# Shaping a minibinder against a Streptomyces carrier domain

The target is a carrier domain-containing protein from Streptomyces, possibly just one domain of it. Its site combines helices and loops, with hydrophobic side chains flanked by charged ones. Every structure and binding outcome here is computed, not measured.

Target sequence: MEQAATGTEETTLTAVRDVVAPLWCEALQVPEVADADDFFALGGHSLAALHVMTTVEQTYQVELGGVRDIWENPTLGEFVAAVAALVTDPAE

Starting binder, 93 residues: SNRARVEAYVDFMENFLENLRDFTDRYIDGGEDIFSPEARRAIRFFRRGAEDLEDLIEDIRRKAEDLDPRERRRYLRAARDNAREARRLARRL

Predicted complex (target, then binder):
Amino acid sequence: MEQAATGTEETTLTAVRDVVAPLWCEALQVPEVADADDFFALGGHSLAALHVMTTVEQTYQVELGGVRDIWENPTLGEFVAAVAALVTDPAE
Amino acid sequence: SNRARVEAYVDFMENFLENLRDFTDRYIDGGEDIFSPEARRAIRFFRRGAEDLEDLIEDIRRKAEDLDPRERRRYLRAARDNAREARRLARRL
Repeated sequence: MEQAATGTEETTLTAVRDVVAPLWCEALQVPEVADADDFFALGGHSLAALHVMTTVEQTYQVELGGVRDIWENPTLGEFVAAVAALVTDPAE
Repeated sequence: SNRARVEAYVDFMENFLENLRDFTDRYIDGGEDIFSPEARRAIRFFRRGAEDLEDLIEDIRRKAEDLDPRERRRYLRAARDNAREARRLARRL
């Protein structure tokens, strides 16, 4: 059995959050965001989504699923978890 | 609330279509450099996003069940029209 997924997942989540939270702040033009903050409640629209997603894809060299990733994971915490899962288990 | 979420989803779809139209005006019909890495990433975002918008309609339908029937019909019509047009424009990419 490889090391506990929970431990690795927590380290990846923290690292991803440290990248993504500032991106949300920049794209949504707010000084700070919490895990419970909702992309749409903060005024997020497609250009903000484009900026966040393309930056994440460039940073981690991954392909995100599209705008669905944000609307299905609308809080910062949910979006960070979705990104972390992709980074931990990249396709092929 | 469900009303607030439905409105946010419809607004997102309208914004998406507006930005896609602007992108096509600039890069397909205009002279902007469509080969730049930024343009290529935007193309992928818009093409995949246009497909995703069609799926958002079902989530809108579910969340709109408790709304006034006239209002619900208006939101769903707008959502369907926006998704259809976005897919049409995305084919140009």

Each mutant is made from the parent, the best design so far, and compared with it. Edits are always to the binder; residues with three-letter names are the target's unless marked otherwise.

## Around Ser46 and Trp71

Q: Phenylalanine 16 rests on Ser46, asparagine 19 hydrogen-bonds to Ser46 and touches Leu47, and leucine 56 meets Trp71. Is changing the first two to leucine, and leucine 56 to valine, a gain or a loss?

A: A large predicted loss, with no reliable placement of the binder. Removing a hydrogen-bonding group may contribute.

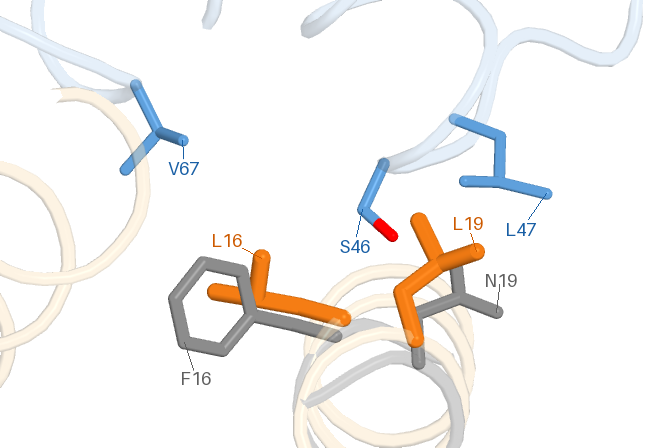
Asparagine 19 and phenylalanine 16 to leucine, overlaid on the parent's pose near Ser46 and Leu47, with old side chains gray, new ones orange and target residues blue. Each close-up shows one of several predicted models, with close polar atoms joined by dashes; the description keeps to bonds found in a majority of the models.

Q: Phenylalanine 16 touches Ser46, phenylalanine 45 covers Ala49, Leu50 and Val67, and aspartate 52 meets Val67 and Arg68. Does changing them to tryptophan, leucine and proline, respectively, strengthen binding?

A: No, predicted binding gets far weaker, and no convincing complex emerges. Proline may disrupt the binder's second helix.

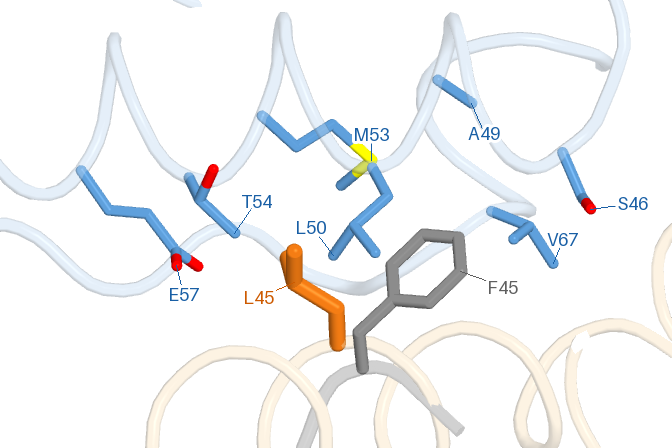
Phenylalanine 45 to leucine, overlaid on the parent's pose near Ala49, Leu50 and Val67.

Q: Alanine 42 grazes Leu50, and leucine 56 lies against Trp71. Do alanine 42 to leucine and leucine 56 to glutamate make a weaker binder?

A: No, predicted binding is about unchanged, and the parent stays. The leucine reaches Leu50, while the glutamate pairs with Arg68 and both touches and hydrogen-bonds to Trp71. Repulsion from Glu72 may offset these additions.

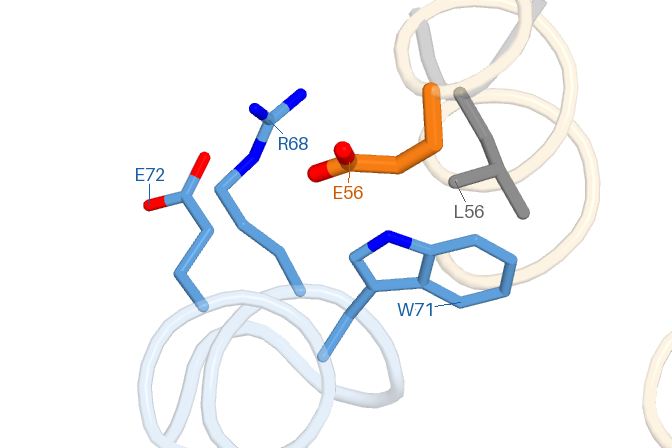
Leucine 56 to glutamate, with Arg68, Trp71 and Glu72.

Q: Alanine 8 touches Phe40, and asparagine 19 meets Ser46 and Leu47. Do alanine 8 to leucine and asparagine 19 to aspartate undermine the parent?

A: No, they improve predicted binding, and both carry forward. The leucine keeps the Phe40 contact, the aspartate adds a hydrogen bond to the Leu47 backbone, and binder Asn15 gains one to His45. A carboxylate plausibly suits the exposed amides at this target helix's start, though neither edit is tested alone.

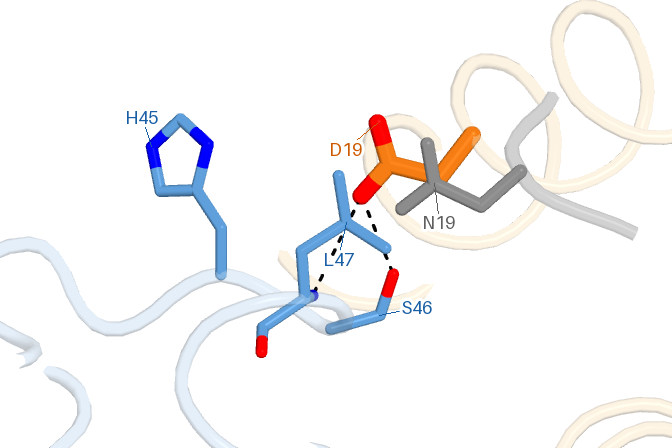
Asparagine 19 to aspartate, with His45, Ser46 and Leu47.

## Trp71 and the edges of the site

Q: Methionine 13 has no steady contact, arginine 41 touches Thr54, and aspartate 55 pairs with Arg68. Is changing them to phenylalanine, aspartate and glutamate, respectively, a gain or a loss?

A: A predicted gain, making this the parent. The Thr54 contact and Arg68 salt bridge persist. Binder Phe13 and Ile60 now meet Trp71 as binder Asp52 leaves it, so a more hydrophobic setting for that ring may help.

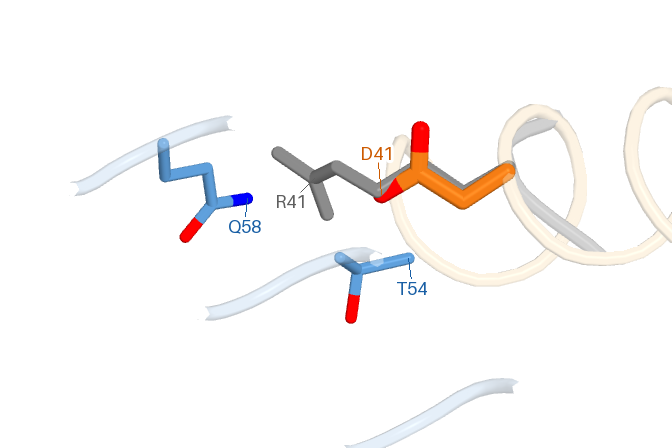
Arginine 41 to aspartate, with Thr54 and Gln58.

Q: Arginine 5 forms a salt bridge with Asp38, and leucine 56 touches Trp71. Do arginine 5 to leucine and leucine 56 to threonine strengthen binding?

A: No, modelled binding is far weaker, and the pose is uncertain. Losing a charge pair while shortening a side chain beside Trp71 may be too much together.

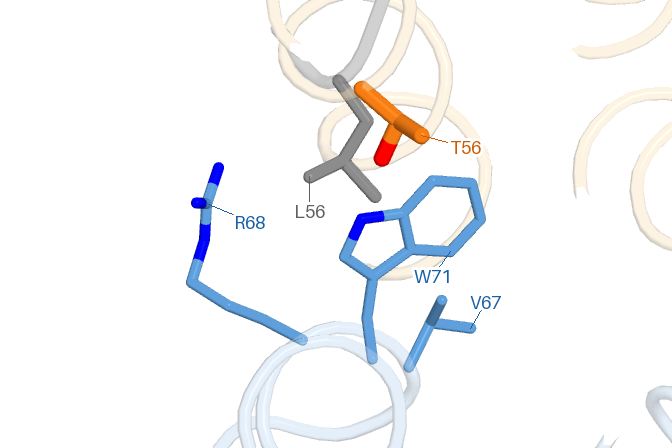
Leucine 56 to threonine, overlaid on the parent's pose near Arg68 and Trp71.

Q: Tyrosine 9 leans on Trp71, and aspartate 41 on Thr54. Do tyrosine 9 to leucine and aspartate 41 to valine make a weaker binder?

A: Yes, weaker in the prediction. Both positions keep their partners, but binder Phe13 and Ile60 lose Trp71. The tyrosine may help organize that cluster.

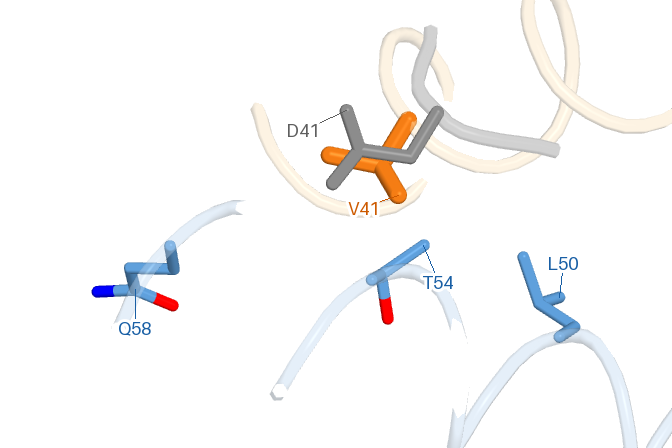
Aspartate 41 to valine, with Leu50, Thr54 and Gln58.

Q: Alanine 42 brushes Leu50, and isoleucine 60 touches Trp71. Does changing both to lysine undermine the parent?

A: Yes, predicted binding falls. The lysines contact those same partners, but their charges probably suit such hydrophobic neighbours poorly.

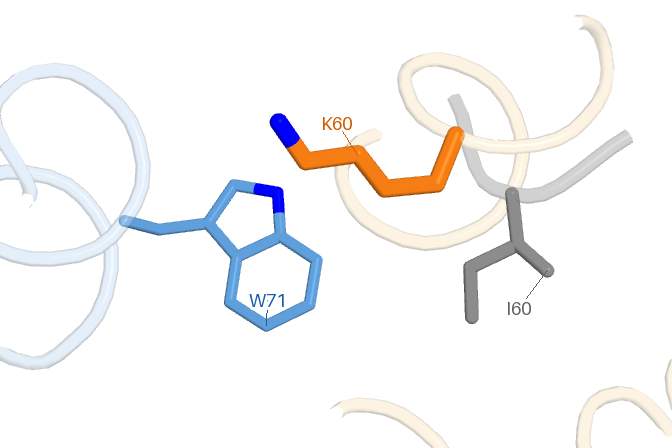
Isoleucine 60 to lysine, with Trp71.

## Arg68 and the Phe40 patch

Q: Aspartate 52 and glutamate 55 both pair with Arg68. Are aspartate 52 to proline and glutamate 55 to methionine a gain or a loss?

A: A large computed loss. The proline has no steady contact, and the methionine merely rests against Arg68. Lost salt bridges and helix strain are both plausible causes.

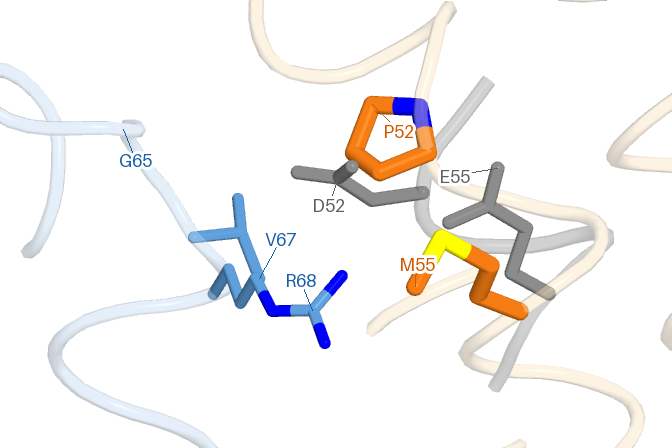
Aspartate 52 to proline and glutamate 55 to methionine, with Val67 and Arg68.

Q: Leucine 8 covers Phe40 and Ala41, while arginine 77, in the third helix, has no steady partner. Do leucine 8 to asparagine and arginine 77 to aspartate strengthen binding?

A: No, predicted binding stays about the same, so neither is kept. The asparagine retains Phe40 and binder Tyr9 joins it, perhaps compensating as binder Arg5 loses Asp38.

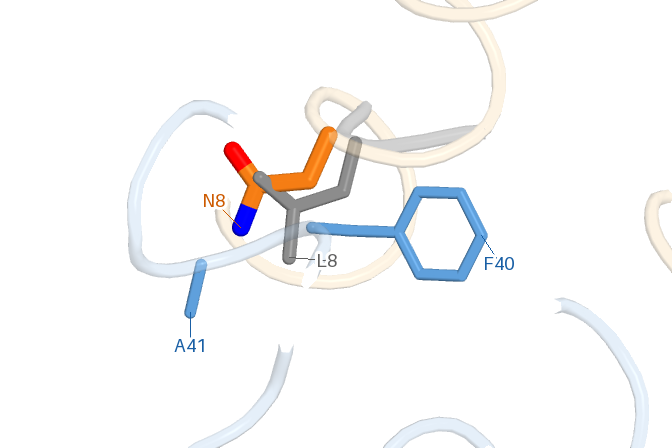
Leucine 8 to asparagine, with Phe40 and Ala41.

Q: Phenylalanine 13 and leucine 56 touch Trp71, and aspartate 41 touches Thr54. Does changing them to histidine, serine and alanine, respectively, make a weaker binder?

A: Yes, far weaker as modelled. The histidine and serine lose Trp71, as does binder Asp59, and the alanine only skims Leu50 and Thr54. Uncovering Trp71 is a likely cost.

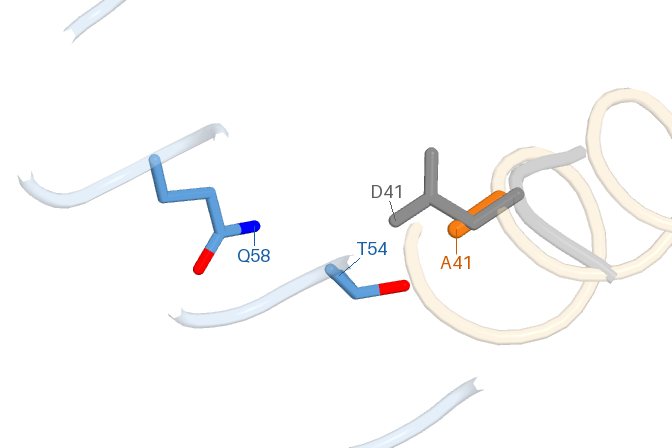
Aspartate 41 to alanine, with Thr54 and Gln58.

Q: Phenylalanine 12 sits among Phe40, His45, Ser46 and Val67, alanine 42 grazes Leu50, and isoleucine 60 meets Trp71. Does changing them to tyrosine, isoleucine and leucine, respectively, undermine the parent?

A: Yes, predicted binding drops sharply. The tyrosine adds Trp71 and the isoleucine meets Leu50, but position 60 loses contact and binder Phe45 leaves Ala49 and Val67. Extra bulk may unsettle the central fit.

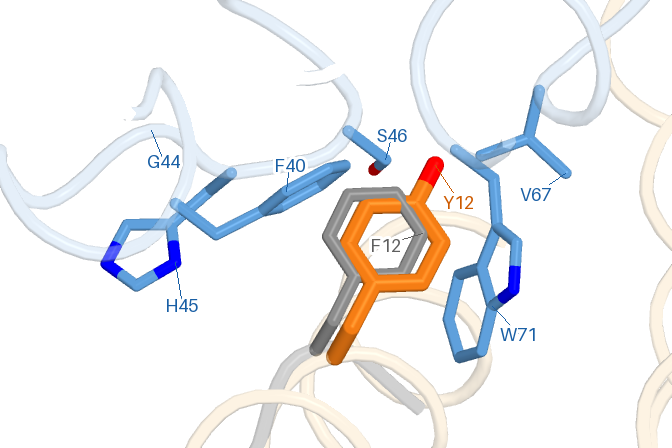
Phenylalanine 12 to tyrosine, with Phe40, His45, Val67 and Trp71.

Q: Leucine 8 touches Phe40 and Ala41, and aspartate 52 pairs with Arg68. Are leucine 8 to tryptophan and aspartate 52 to tyrosine a gain or a loss?

A: A large predicted loss, without a dependable pose. The big rings may crowd the interface, and tyrosine lacks the charge for that salt bridge.

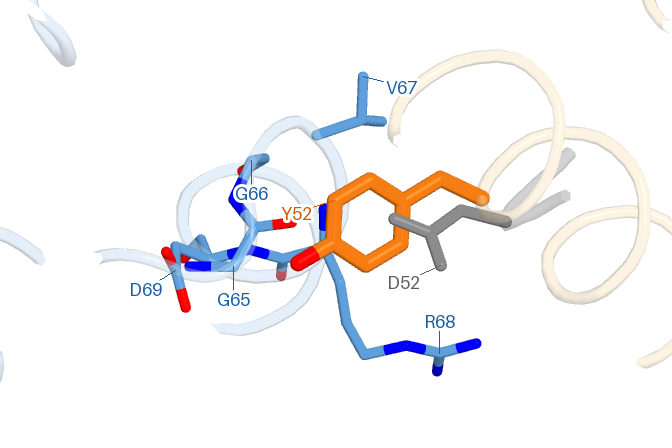
Aspartate 52 to tyrosine, overlaid on the parent's pose near Val67 and Arg68.

## The periphery, Val67 and the acidic rim

Q: Neither lysine 63, in the second helix, nor asparagine 82, in the third, steadily touches the target. Do lysine 63 to arginine and asparagine 82 to serine strengthen binding?

A: Yes, predicted binding strengthens, and both are kept. Neither gains a partner, though binder Tyr9 reaches Phe40 and binder Asn15 hydrogen-bonds to Ser46. The contacts offer no direct explanation.

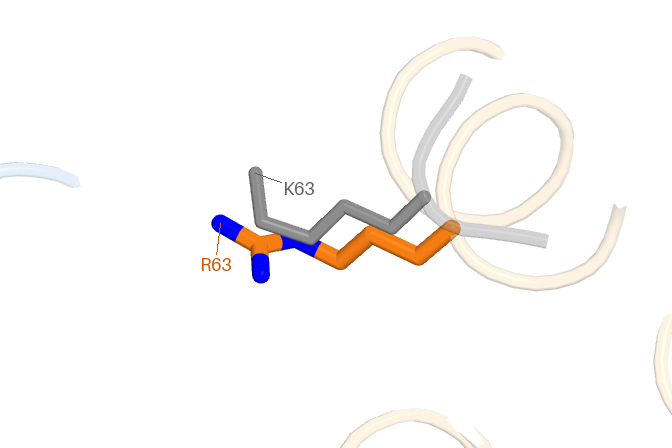
Lysine 63 to arginine, with no target residue near enough to draw.

Q: Phenylalanine 16 lies against Ser46 and Val67, and leucine 56 against Trp71. Do phenylalanine 16 to glycine and leucine 56 to glutamine make a weaker binder?

A: Yes, it is predicted to be far weaker, with no trustworthy placement. Glycine may leave a cavity and loosen the binder's first helix.

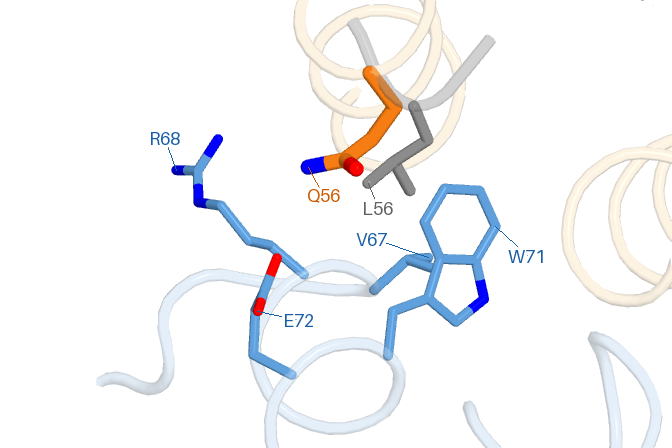
Leucine 56 to glutamine, with Arg68, Trp71 and Glu72.

Q: Phenylalanine 16 touches Ser46 and Val67, arginine 44 pairs with Glu57 and Glu63, and phenylalanine 45 spans Ser46, Ala49, Leu50, Met53 and Val67. Does changing them to tyrosine, glutamine and aspartate, respectively, undermine the parent?

A: Yes, computed binding is far worse. The binder sits differently, and all three positions lose steady contact. Placing a charge on the hydrophobic patch probably contributes.

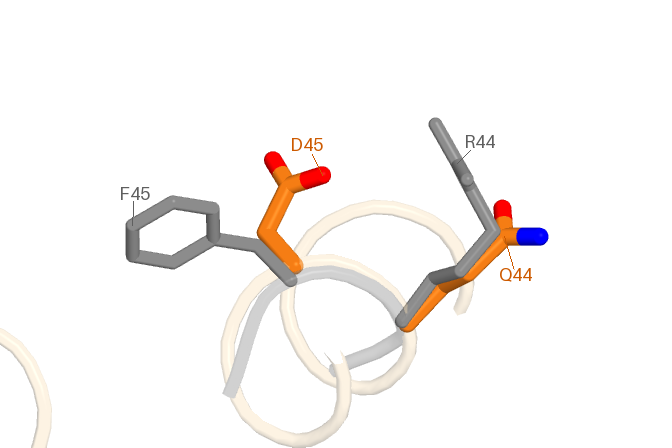
Phenylalanine 45 to aspartate and arginine 44 to glutamine, with the parent overlaid on the mutant's pose.

Q: Arginines 44 and 48 both hydrogen-bond to the Leu64 backbone; the first also pairs with Glu57 and Glu63, and the second touches Gly65. Are arginine 44 to lysine and arginine 48 to glutamine a gain or a loss?

A: Seemingly neither; the prediction is a wash, and the parent stays. The backbone bonds disappear, but lysine preserves the salt bridges, suggesting that charge matters more here.

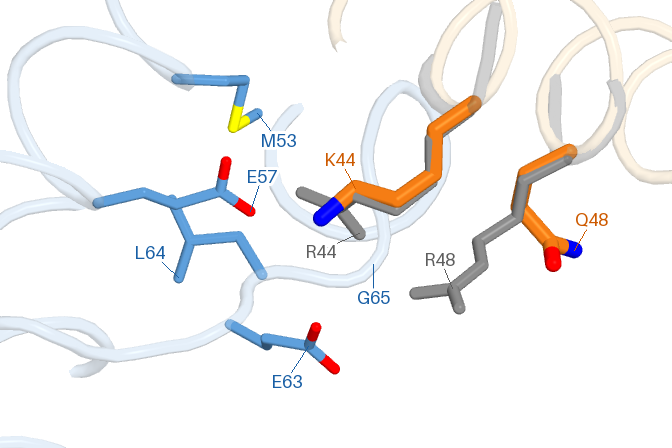
Arginine 44 to lysine and arginine 48 to glutamine, with Glu57, Glu63, Leu64 and Gly65.

## What the target wants

The best design carries binder Leu8, Phe13, Asp19, Asp41, Glu55, Arg63 and Ser82. It is predicted to bind far better than the start, with a confidently modelled interface.

Final sequence: SNRARVELYVDFFENFLEDLRDFTDRYIDGGEDIFSPEARDAIRFFRRGAEDLEELIEDIRRRAEDLDPRERRRYLRAARDSAREARRLARRL

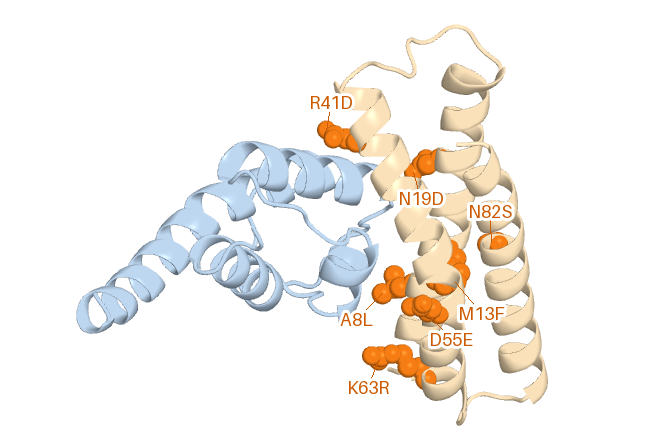
The final complex, with the target pale blue, the binder pale orange and changed side chains as orange spheres.

The predictions favor an aromatic centre, with binder Phe12, Phe16 and Phe45 covering the surface around Ser46 and Val67. They also favor surrounding Trp71 with binder Tyr9, Phe13, Leu56 and Ile60, although glutamate at 56 is tolerated in an early mutant.

Around that centre, they favor matched polar groups: binder Asp19 at Ser46 and Leu47, acids at binder positions 52 and 55 for Arg68, and a positive charge at binder position 44 for Glu57 and Glu63.

They argue against proline at binder position 52, replacing the central phenylalanines, small side chains at 56, and lysines facing Leu50 and Trp71. Because every mutant combines edits, these preferences for single positions remain inferences.